Antibody mutations at the surface of a MerR family regulator

An arginine on a strand of the target, ringed by heavy-chain side chains, marks this site on a MerR family transcriptional regulator from Pseudomonadota. The binder is an antibody Fv. Nothing here is measured in a lab: every structure and outcome is a computed prediction.

Target: MQIGEIASATGISRDTLRFYEKRGLLSARRGANGYRDYAPEAVGWLRYIRTAQQLGFSLKEIEADLPLLAAPEASAEQLRAALQAKMAEIDQRIAGLTALRGELARRLGEPMAECPLR

Starting antibody: VH: EVQLVQSGAEVKKPGESLKISCKGSGYNVNKYYIGWVRQMPGKGLEWMGDIYPGYSYTTYSEKFKVQVTISADKSISTAYLQWSSLKASDTAMYYCARLHSPVVFKFDIYFDYWGQGTLVTVSS VL: DIVMTQTPLSLSVTPGQPASISCRSSQSLVDDDGDTYLHWYLQKPGQSPQLLIYKVSNRASGVPDRFSGSGSGTDFTLKISRVEAEDVGVYYCSQGFQLPYTFGQGTKVEIK

Predicted complex (target, then binder):
Amino acid sequence: MQIGEIASATGISRDTLRFYEKRGLLSARRGANGYRDYAPEAVGWLRYIRTAQQLGFSLKEIEADLPLLAAPEASAEQLRAALQAKMAEIDQRIAGLTALRGELARRLGEPMAECPLR
Amino acid sequence: EVQLVQSGAEVKKPGESLKISCKGSGYNVNKYYIGWVRQMPGKGLEWMGDIYPGYSYTTYSEKFKVQVTISADKSISTAYLQWSSLKASDTAMYYCARLHSPVVFKFDIYFDYWGQGTLVTVSS
Amino acid sequence: DIVMTQTPLSLSVTPGQPASISCRSSQSLVDDDGDTYLHWYLQKPGQSPQLLIYKVSNRASGVPDRFSGSGSGTDFTLKISRVEAEDVGVYYCSQGFQLPYTFGQGTKVEIK
Repeated sequence: MQIGEIASATGISRDTLRFYEKRGLLSARRGANGYRDYAPEAVGWLRYIRTAQQLGFSLKEIEADLPLLAAPEASAEQLRAALQAKMAEIDQRIAGLTALRGELARRLGEPMAECPLR
Repeated sequence: EVQLVQSGAEVKKPGESLKISCKGSGYNVNKYYIGWVRQMPGKGLEWMGDIYPGYSYTTYSEKFKVQVTISADKSISTAYLQWSSLKASDTAMYYCARLHSPVVFKFDIYFDYWGQGTLVTVSS
Repeated sequence: DIVMTQTPLSLSVTPGQPASISCRSSQSLVDDDGDTYLHWYLQKPGQSPQLLIYKVSNRASGVPDRFSGSGSGTDFTLKISRVEAEDVGVYYCSQGFQLPYTFGQGTKVEIK
């Protein structure tokens, strides 16, 4: 598939696709006129990368998961373990955000005279 | 123990059809391109085209695009090279080979494992 | 199409002596990221081709360190520091830079 077909299928801009290539998260073959030729499987991987980024994962974190999630030889057991580890990371972020929100709510319940205007 | 096992030698007459096979094992066949390479008697190597079996995505050399059909059956990890009407000039050794891909989105463009070859002889 | 030109086309070597094979491409094989898609294959008598060197200088698994590759841009060299009887065959350079992928004519290496 050419870069325009991938962009249309994923909703990811051509500039973002080129950035992923430079980062080593995406690769392509050169076609007859120098066009990039992507494997159709790239669509599924790009959707995963986009979703993980939207959920707050850094590219570094996504890169760490790729050997297991992207590897052609990954077993079902390995894939389940990787997904469970990712869910645990998400749960830690939820817990942290919940704790922060709780602290802000507690401070809002305090009388303003106890707050240091000082 | 990556292996590519090709179908046996063929002796054919001009005008006959032929379909030869390449069965992969020891790896996830549907996640790697399989290429077809021709070697005419006493000659070098020519890339004919390849297929990504998981999506039946094919790419052809322009020289071979109208002469052969490349296909795959992903359920049995097998790629195929097919002629609808053989010519004497199709007499050659045909190899299948796996395109190296250490990560799904990181294609290094070289063939790391090769089948044993299928000799096709087309004569009157 | 990228034309790959090998020299010499035939090489007769005394066992234990070095051998050198040149490969020239009709255009640069370097991509925007600096990777160079020049590879070497060996086809031993009666056998399928096998990967020897990938991306100029990287030895494939199981390839002895007497094999080395070098070069840049359009000019590449395969060297065998000490030719052994098992090294007999036809050596092909190949480009993976651009479709259609192409091979050199081959260099036949024989033992004197």

Numbering is sequential along each chain, and residues without a heavy-chain or light-chain label belong to the target. Each step is compared with the parent sequence, the best design so far, and only improvements are carried forward.

1. Heavy-chain Y57 hydrogen-bonds to D37 and the M1 backbone, and heavy-chain I109 rests against R29. What does heavy-chain Y57R+I109F do to predicted affinity? It raises it, and both mutations are kept. The arginine forms a salt bridge with E41, the phenylalanine stays against R29, and CDR-H3 gains contact with L66 and A70. An aromatic face may suit R29's flat, charged end, but neither mutation is tested alone.

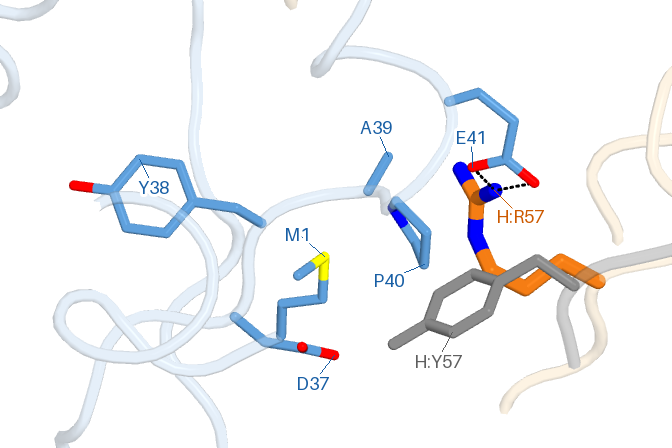
Heavy-chain Y57R near M1, D37 and E41, with the old side chain gray, the new one orange and target residues blue. In every panel, a dashed line is a polar contact in that particular model; some don't hold up in repeat predictions, and the text doesn't count them.

2. Heavy-chain R57 pairs with E41, and light-chain D32 with R30 and R36. Light-chain D33 grazes E21 and K22, and light-chain Y101 grazes R29. How does heavy-chain R57G + light-chain D32Y+D33L+Y101H change modelled binding? It erodes it sharply. No reliable pose emerges, so lost salt bridges are only a plausible cause.

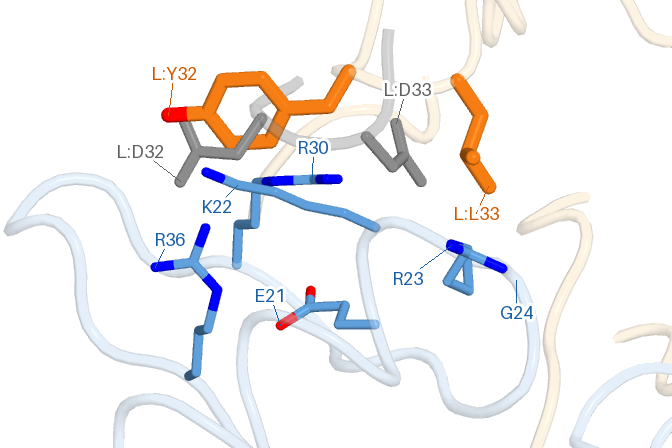
Light-chain D32Y+D33L near E21, K22, R30 and R36.

3. Heavy-chain F105 lies against E41, A42 and W45, and the light-chain aspartates sit as before. Is heavy-chain F105K + light-chain D32V+D33Y expected to increase affinity? No, a decrease is expected. The lysine meets L66, the tyrosine meets E21 and K22, and the valine finds no steady partner. Losing an acid beside R30 and R36 probably contributes.

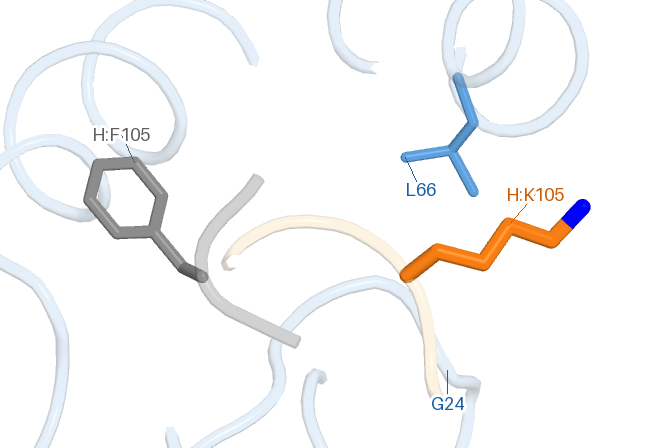
Heavy-chain F105K near G24 and L66, with the old binder overlaid on the new pose.

4. Heavy-chain K31 brushes P72, while heavy-chain R57 pairs with E41. What does heavy-chain K31R+R57Y do to predicted affinity? It leaves it about the same, so the parent sequence stays. The new arginine takes over E41 and the tyrosine regains M1 and D37, gains perhaps offset by lost light-chain contacts.

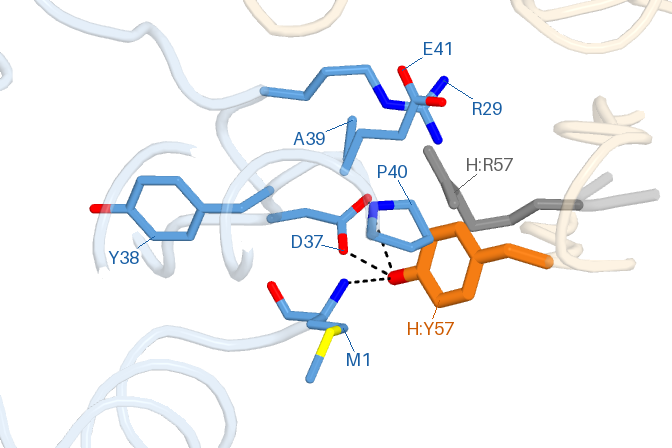
Heavy-chain R57Y near M1, D37, P40 and E41.

5. Heavy-chain Y27 skims E73, light-chain D31 pairs with R30 and R36, and heavy-chain K31 and R57 sit as before. How does heavy-chain Y27A+K31R+R57Y + light-chain D31E change modelled binding? It boosts it, giving a new parent sequence. The arginine and tyrosine behave much as in step 4, the alanine still skims E73, and the glutamate keeps both salt bridges. Comparison with that step points to the alanine, the longer acid or both.

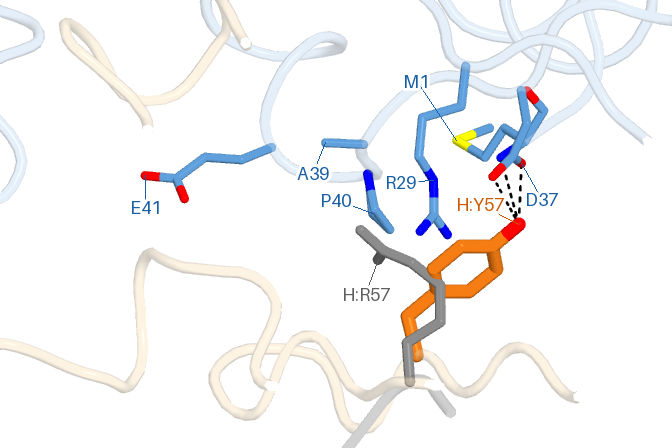
Heavy-chain R57Y near M1, R29, D37 and P40.

6. Heavy-chain Y33 touches R29 and A39, and heavy-chain Y55 touches P40 and E41. Light-chain L99 rests on R29 and makes backbone hydrogen bonds with R30 and A32. Is heavy-chain Y33T+Y55I + light-chain L99F expected to increase affinity? No, a large decrease is expected. The isoleucine and phenylalanine stay engaged, but the threonine loses contact and heavy-chain R31 loses its E41 salt bridge. Removing a ring beside R29 may contribute.

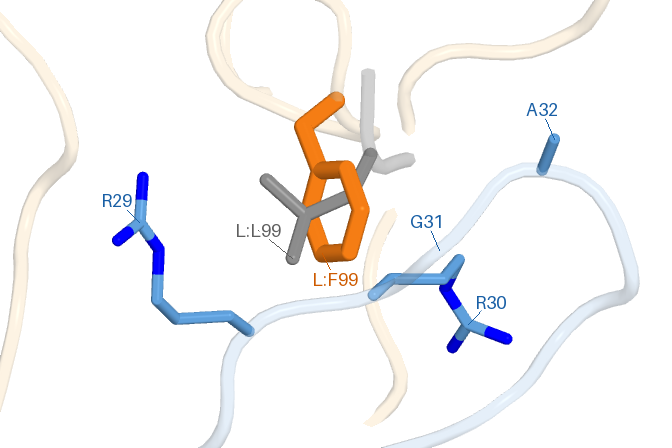
Light-chain L99F near R29, R30, G31 and A32.

7. Heavy-chain D50 forms a salt bridge with R29, and heavy-chain Y55 covers P40 and E41. What does heavy-chain D50W+Y55S do to predicted affinity? It lowers it greatly. The tryptophan touches R29 without balancing its charge, a likely cost. The serine hydrogen-bonds to E41, but other bonds to that acid disappear.

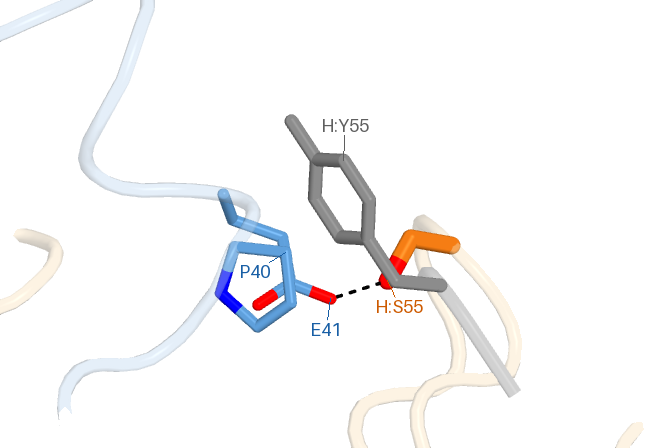
Heavy-chain Y55S near P40 and E41.

8. Heavy-chain Y52 hydrogen-bonds to E41, and heavy-chain F105 nestles among L26, A42, W45, L66 and A70. Light-chain E31 and L99 both hold R30. How does heavy-chain Y52L+F105P + light-chain E31D+L99I change modelled binding? It erodes it. The proline meets L25, S27 and L66, and the isoleucine keeps the R30 backbone bond. The leucine and aspartate hardly reach the target, so lost polar contacts may be responsible.

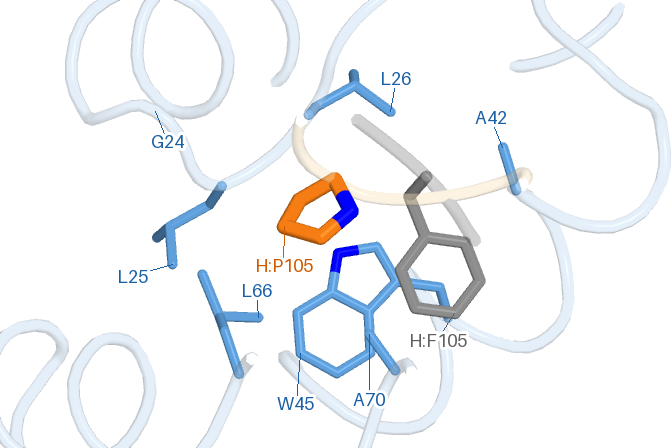
Heavy-chain F105P near L25, L26, W45 and L66.

9. Heavy-chain N28 bonds through its backbone to E73, heavy-chain V104 touches E41, A70 and P72, and light-chain L99 touches R29. Is heavy-chain N28F+V104I + light-chain L99A expected to increase affinity? No, a decrease is expected. The phenylalanine only grazes P72 and E73, the isoleucine leaves E41, and the alanine keeps just its backbone bonds. A looser hold on R29 and E41 may explain it.

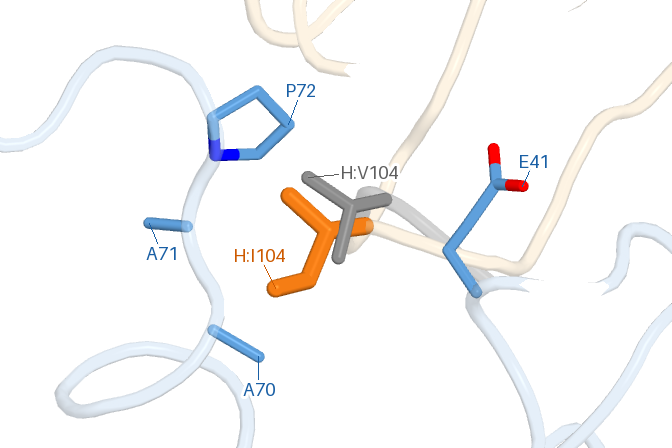
Heavy-chain V104I near E41, A70 and P72.

10. Heavy-chain V104 also has a backbone bond with A70, as light-chain L99 does with R30 and A32. What does heavy-chain V104W + light-chain L99F do to predicted affinity? It lowers it. The tryptophan adds hydrogen bonds to A70 and A71, while the phenylalanine loses the A32 bond. These contacts do not clearly explain the drop.

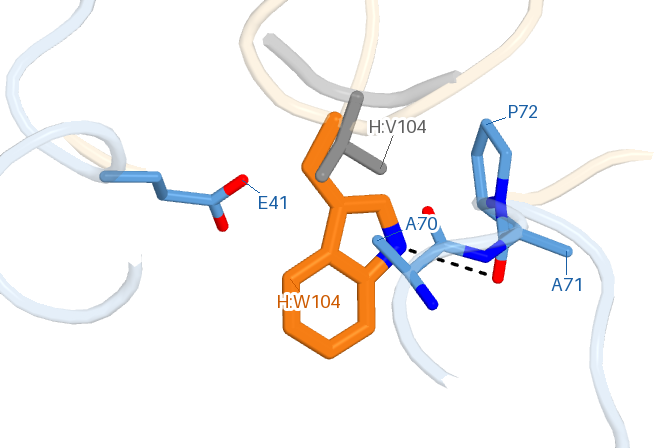
Heavy-chain V104W near E41, A70, A71 and P72.

11. Heavy-chain Y52 and V104 both contact E41. How does heavy-chain Y52K+V104L change modelled binding? It erodes it. The lysine gains a salt bridge with E41 as heavy-chain R31 loses its own, suggesting competition. The leucine retains only A70.

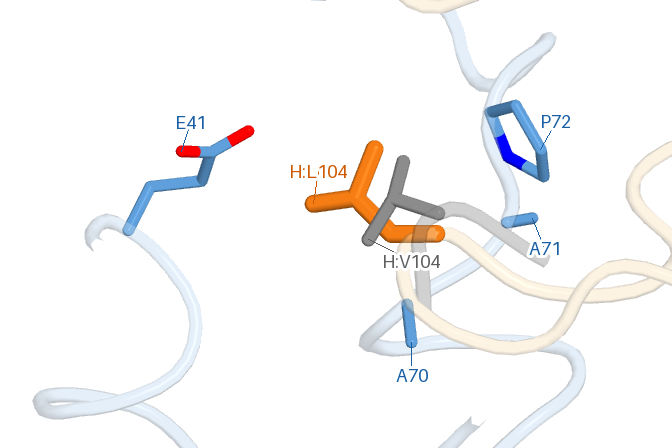
Heavy-chain V104L near E41, A70 and P72.

12. Heavy-chain A27 skims E73, heavy-chain Y32 hydrogen-bonds to it, and heavy-chain V103 and F105 share L66 and A70. Is heavy-chain A27Y+Y32F+V103T+F105L expected to increase affinity? No, little change is expected, and the parent sequence stays. Both new rings touch E73, the threonine keeps A70, and the leucine keeps L26, A42 and W45. A smaller nonpolar side chain seems adequate there.

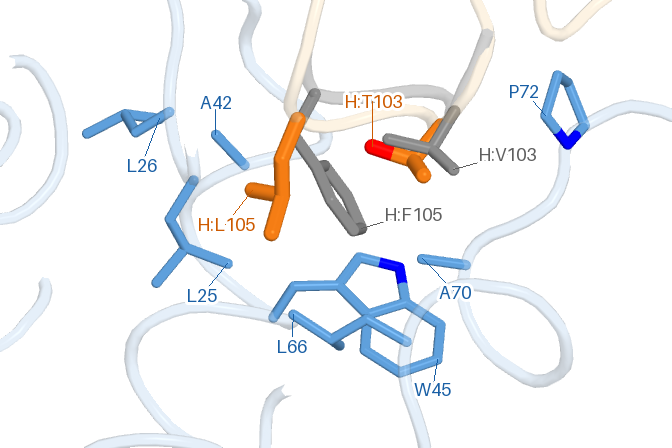
Heavy-chain V103T+F105L near L26, W45, L66 and A70.

13. Heavy-chain Y57 bonds to M1 and D37, and light-chain Y101 brushes R29. What does heavy-chain Y57V + light-chain Y101G do to predicted affinity? It lowers it. The valine scarcely reaches P40, the glycine has no steady contact, and heavy-chain T59 loses its bond to R29. The missing hydrogen bonds are a likely cause.

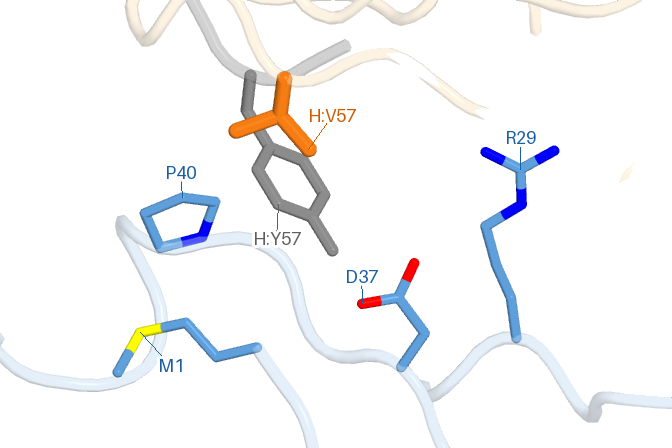
Heavy-chain Y57V near M1, D37 and P40.

14. Heavy-chain Y57 holds M1 and D37, and heavy-chain P102 grazes P72. Heavy-chain F109 lies on R29, and light-chain F97 on R30. How does heavy-chain Y57G+P102G+F109Q + light-chain F97W change modelled binding? It erodes it severely. Heavy-chain G57 loses contact, while the other replacements keep their neighbours. Losing the tyrosine's bonds and the ring against R29 may both matter.

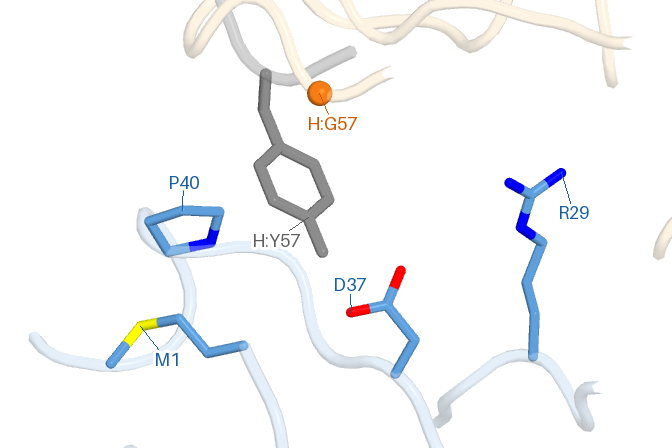
Heavy-chain Y57G near M1, R29, D37 and P40.

15. Heavy-chain V103 and F105 cover the nonpolar patch around L66, and light-chain Y101 brushes R29. Is heavy-chain V103L+F105H + light-chain Y101D expected to increase affinity? No, a decrease is expected. The leucine keeps L66 and A70, but the histidine retains only S27 and W45, and the aspartate finds no partner. Poorer coverage may contribute, as may the lost bond between heavy-chain T59 and R29.

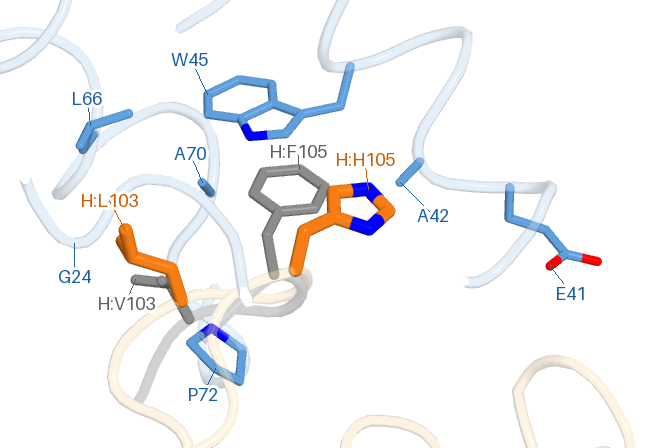
Heavy-chain V103L+F105H near W45, L66 and A70.

16. Heavy-chain F105 occupies that patch, heavy-chain F107 contacts S27 and A39, and heavy-chain D108 has no steady partner. What does heavy-chain F105P+F107P+D108E do to predicted affinity? It raises it, and all three are kept. The prolines meet A71 and S27 respectively, the glutamate stays free, and heavy-chain V104 now covers L26, L66, P67 and A70. Heavy-chain F105P also appears in the losing step 8, so the gain may reflect a loop shape particular to this combination.

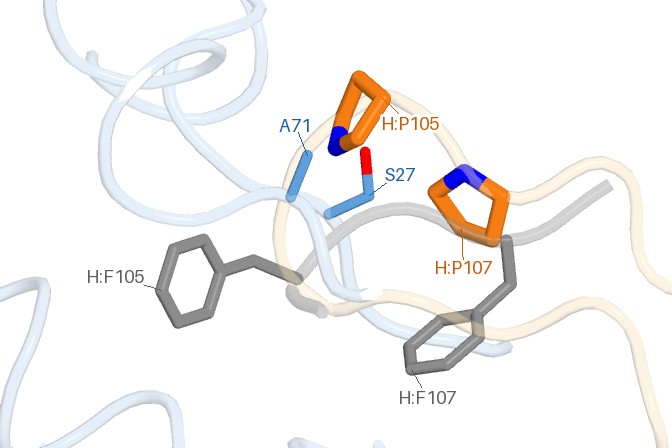
Heavy-chain F105P+F107P near S27 and A71, with the old binder overlaid on the new pose.

17. Heavy-chain F109 and light-chain L99 both lean on R29. How does heavy-chain F109E + light-chain L99Q change modelled binding? It erodes it sharply. The glutamate touches R29 without forming a salt bridge, and the glutamine keeps R30 and G31 but leaves R29. These positions seem to need nonpolar surface against the arginine.

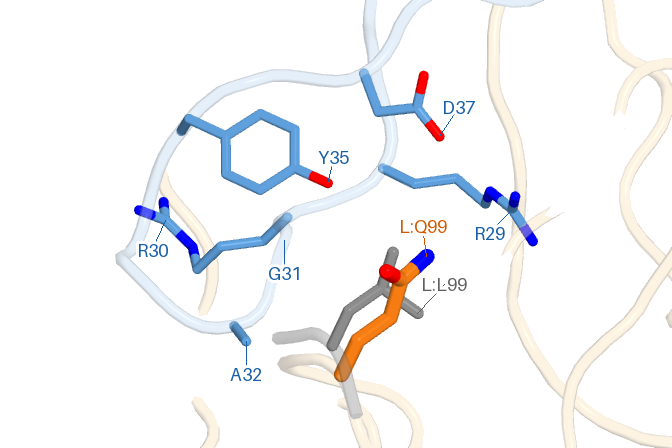
Light-chain L99Q near R29, R30 and G31.

The best design comes from step 16 and carries heavy-chain Y27A+K31R+F105P+F107P+D108E+I109F + light-chain D31E. Its predicted binding is far better than the starting antibody's, with moderate confidence in the modelled interface.

Final antibody: VH: EVQLVQSGAEVKKPGESLKISCKGSGANVNRYYIGWVRQMPGKGLEWMGDIYPGYSYTTYSEKFKVQVTISADKSISTAYLQWSSLKASDTAMYYCARLHSPVVPKPEFYFDYWGQGTLVTVSS VL: DIVMTQTPLSLSVTPGQPASISCRSSQSLVEDDGDTYLHWYLQKPGQSPQLLIYKVSNRASGVPDRFSGSGSGTDFTLKISRVEAEDVGVYYCSQGFQLPYTFGQGTKVEIK

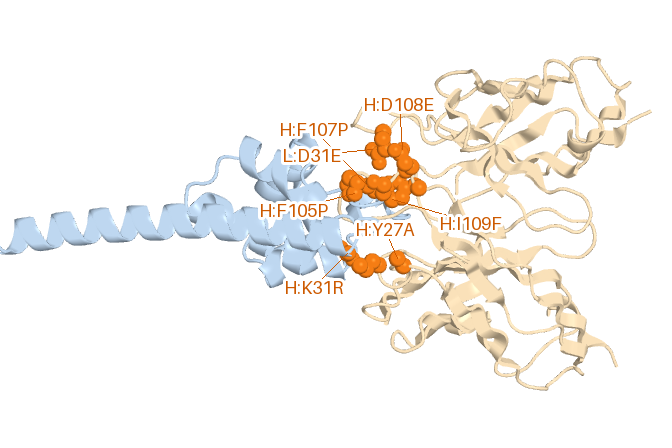
The final complex, with the target pale blue, the binder pale orange and side chains that differ from the start as orange spheres.

The predictions favor surrounding R29 with an acid at heavy-chain 50, aromatic rings at heavy-chain 33 and 109, and leucine at light-chain 99. They favor acids at light-chain 31 and 32 for R30 and R36, arginine at heavy-chain 31 for E41, and tyrosines at heavy-chain 52, 55 and 57 along D37 to E41. The patch around L26 and L66 suits nonpolar cover, supplied in the best design by heavy-chain V104 in a proline-rich loop.

Designs fare worse in the models when they remove those acids or rings, put small residues at heavy-chain 57, enlarge heavy-chain V104, or replace light-chain L99 or Y101. Because every step combines mutations, each single-position preference remains an inference.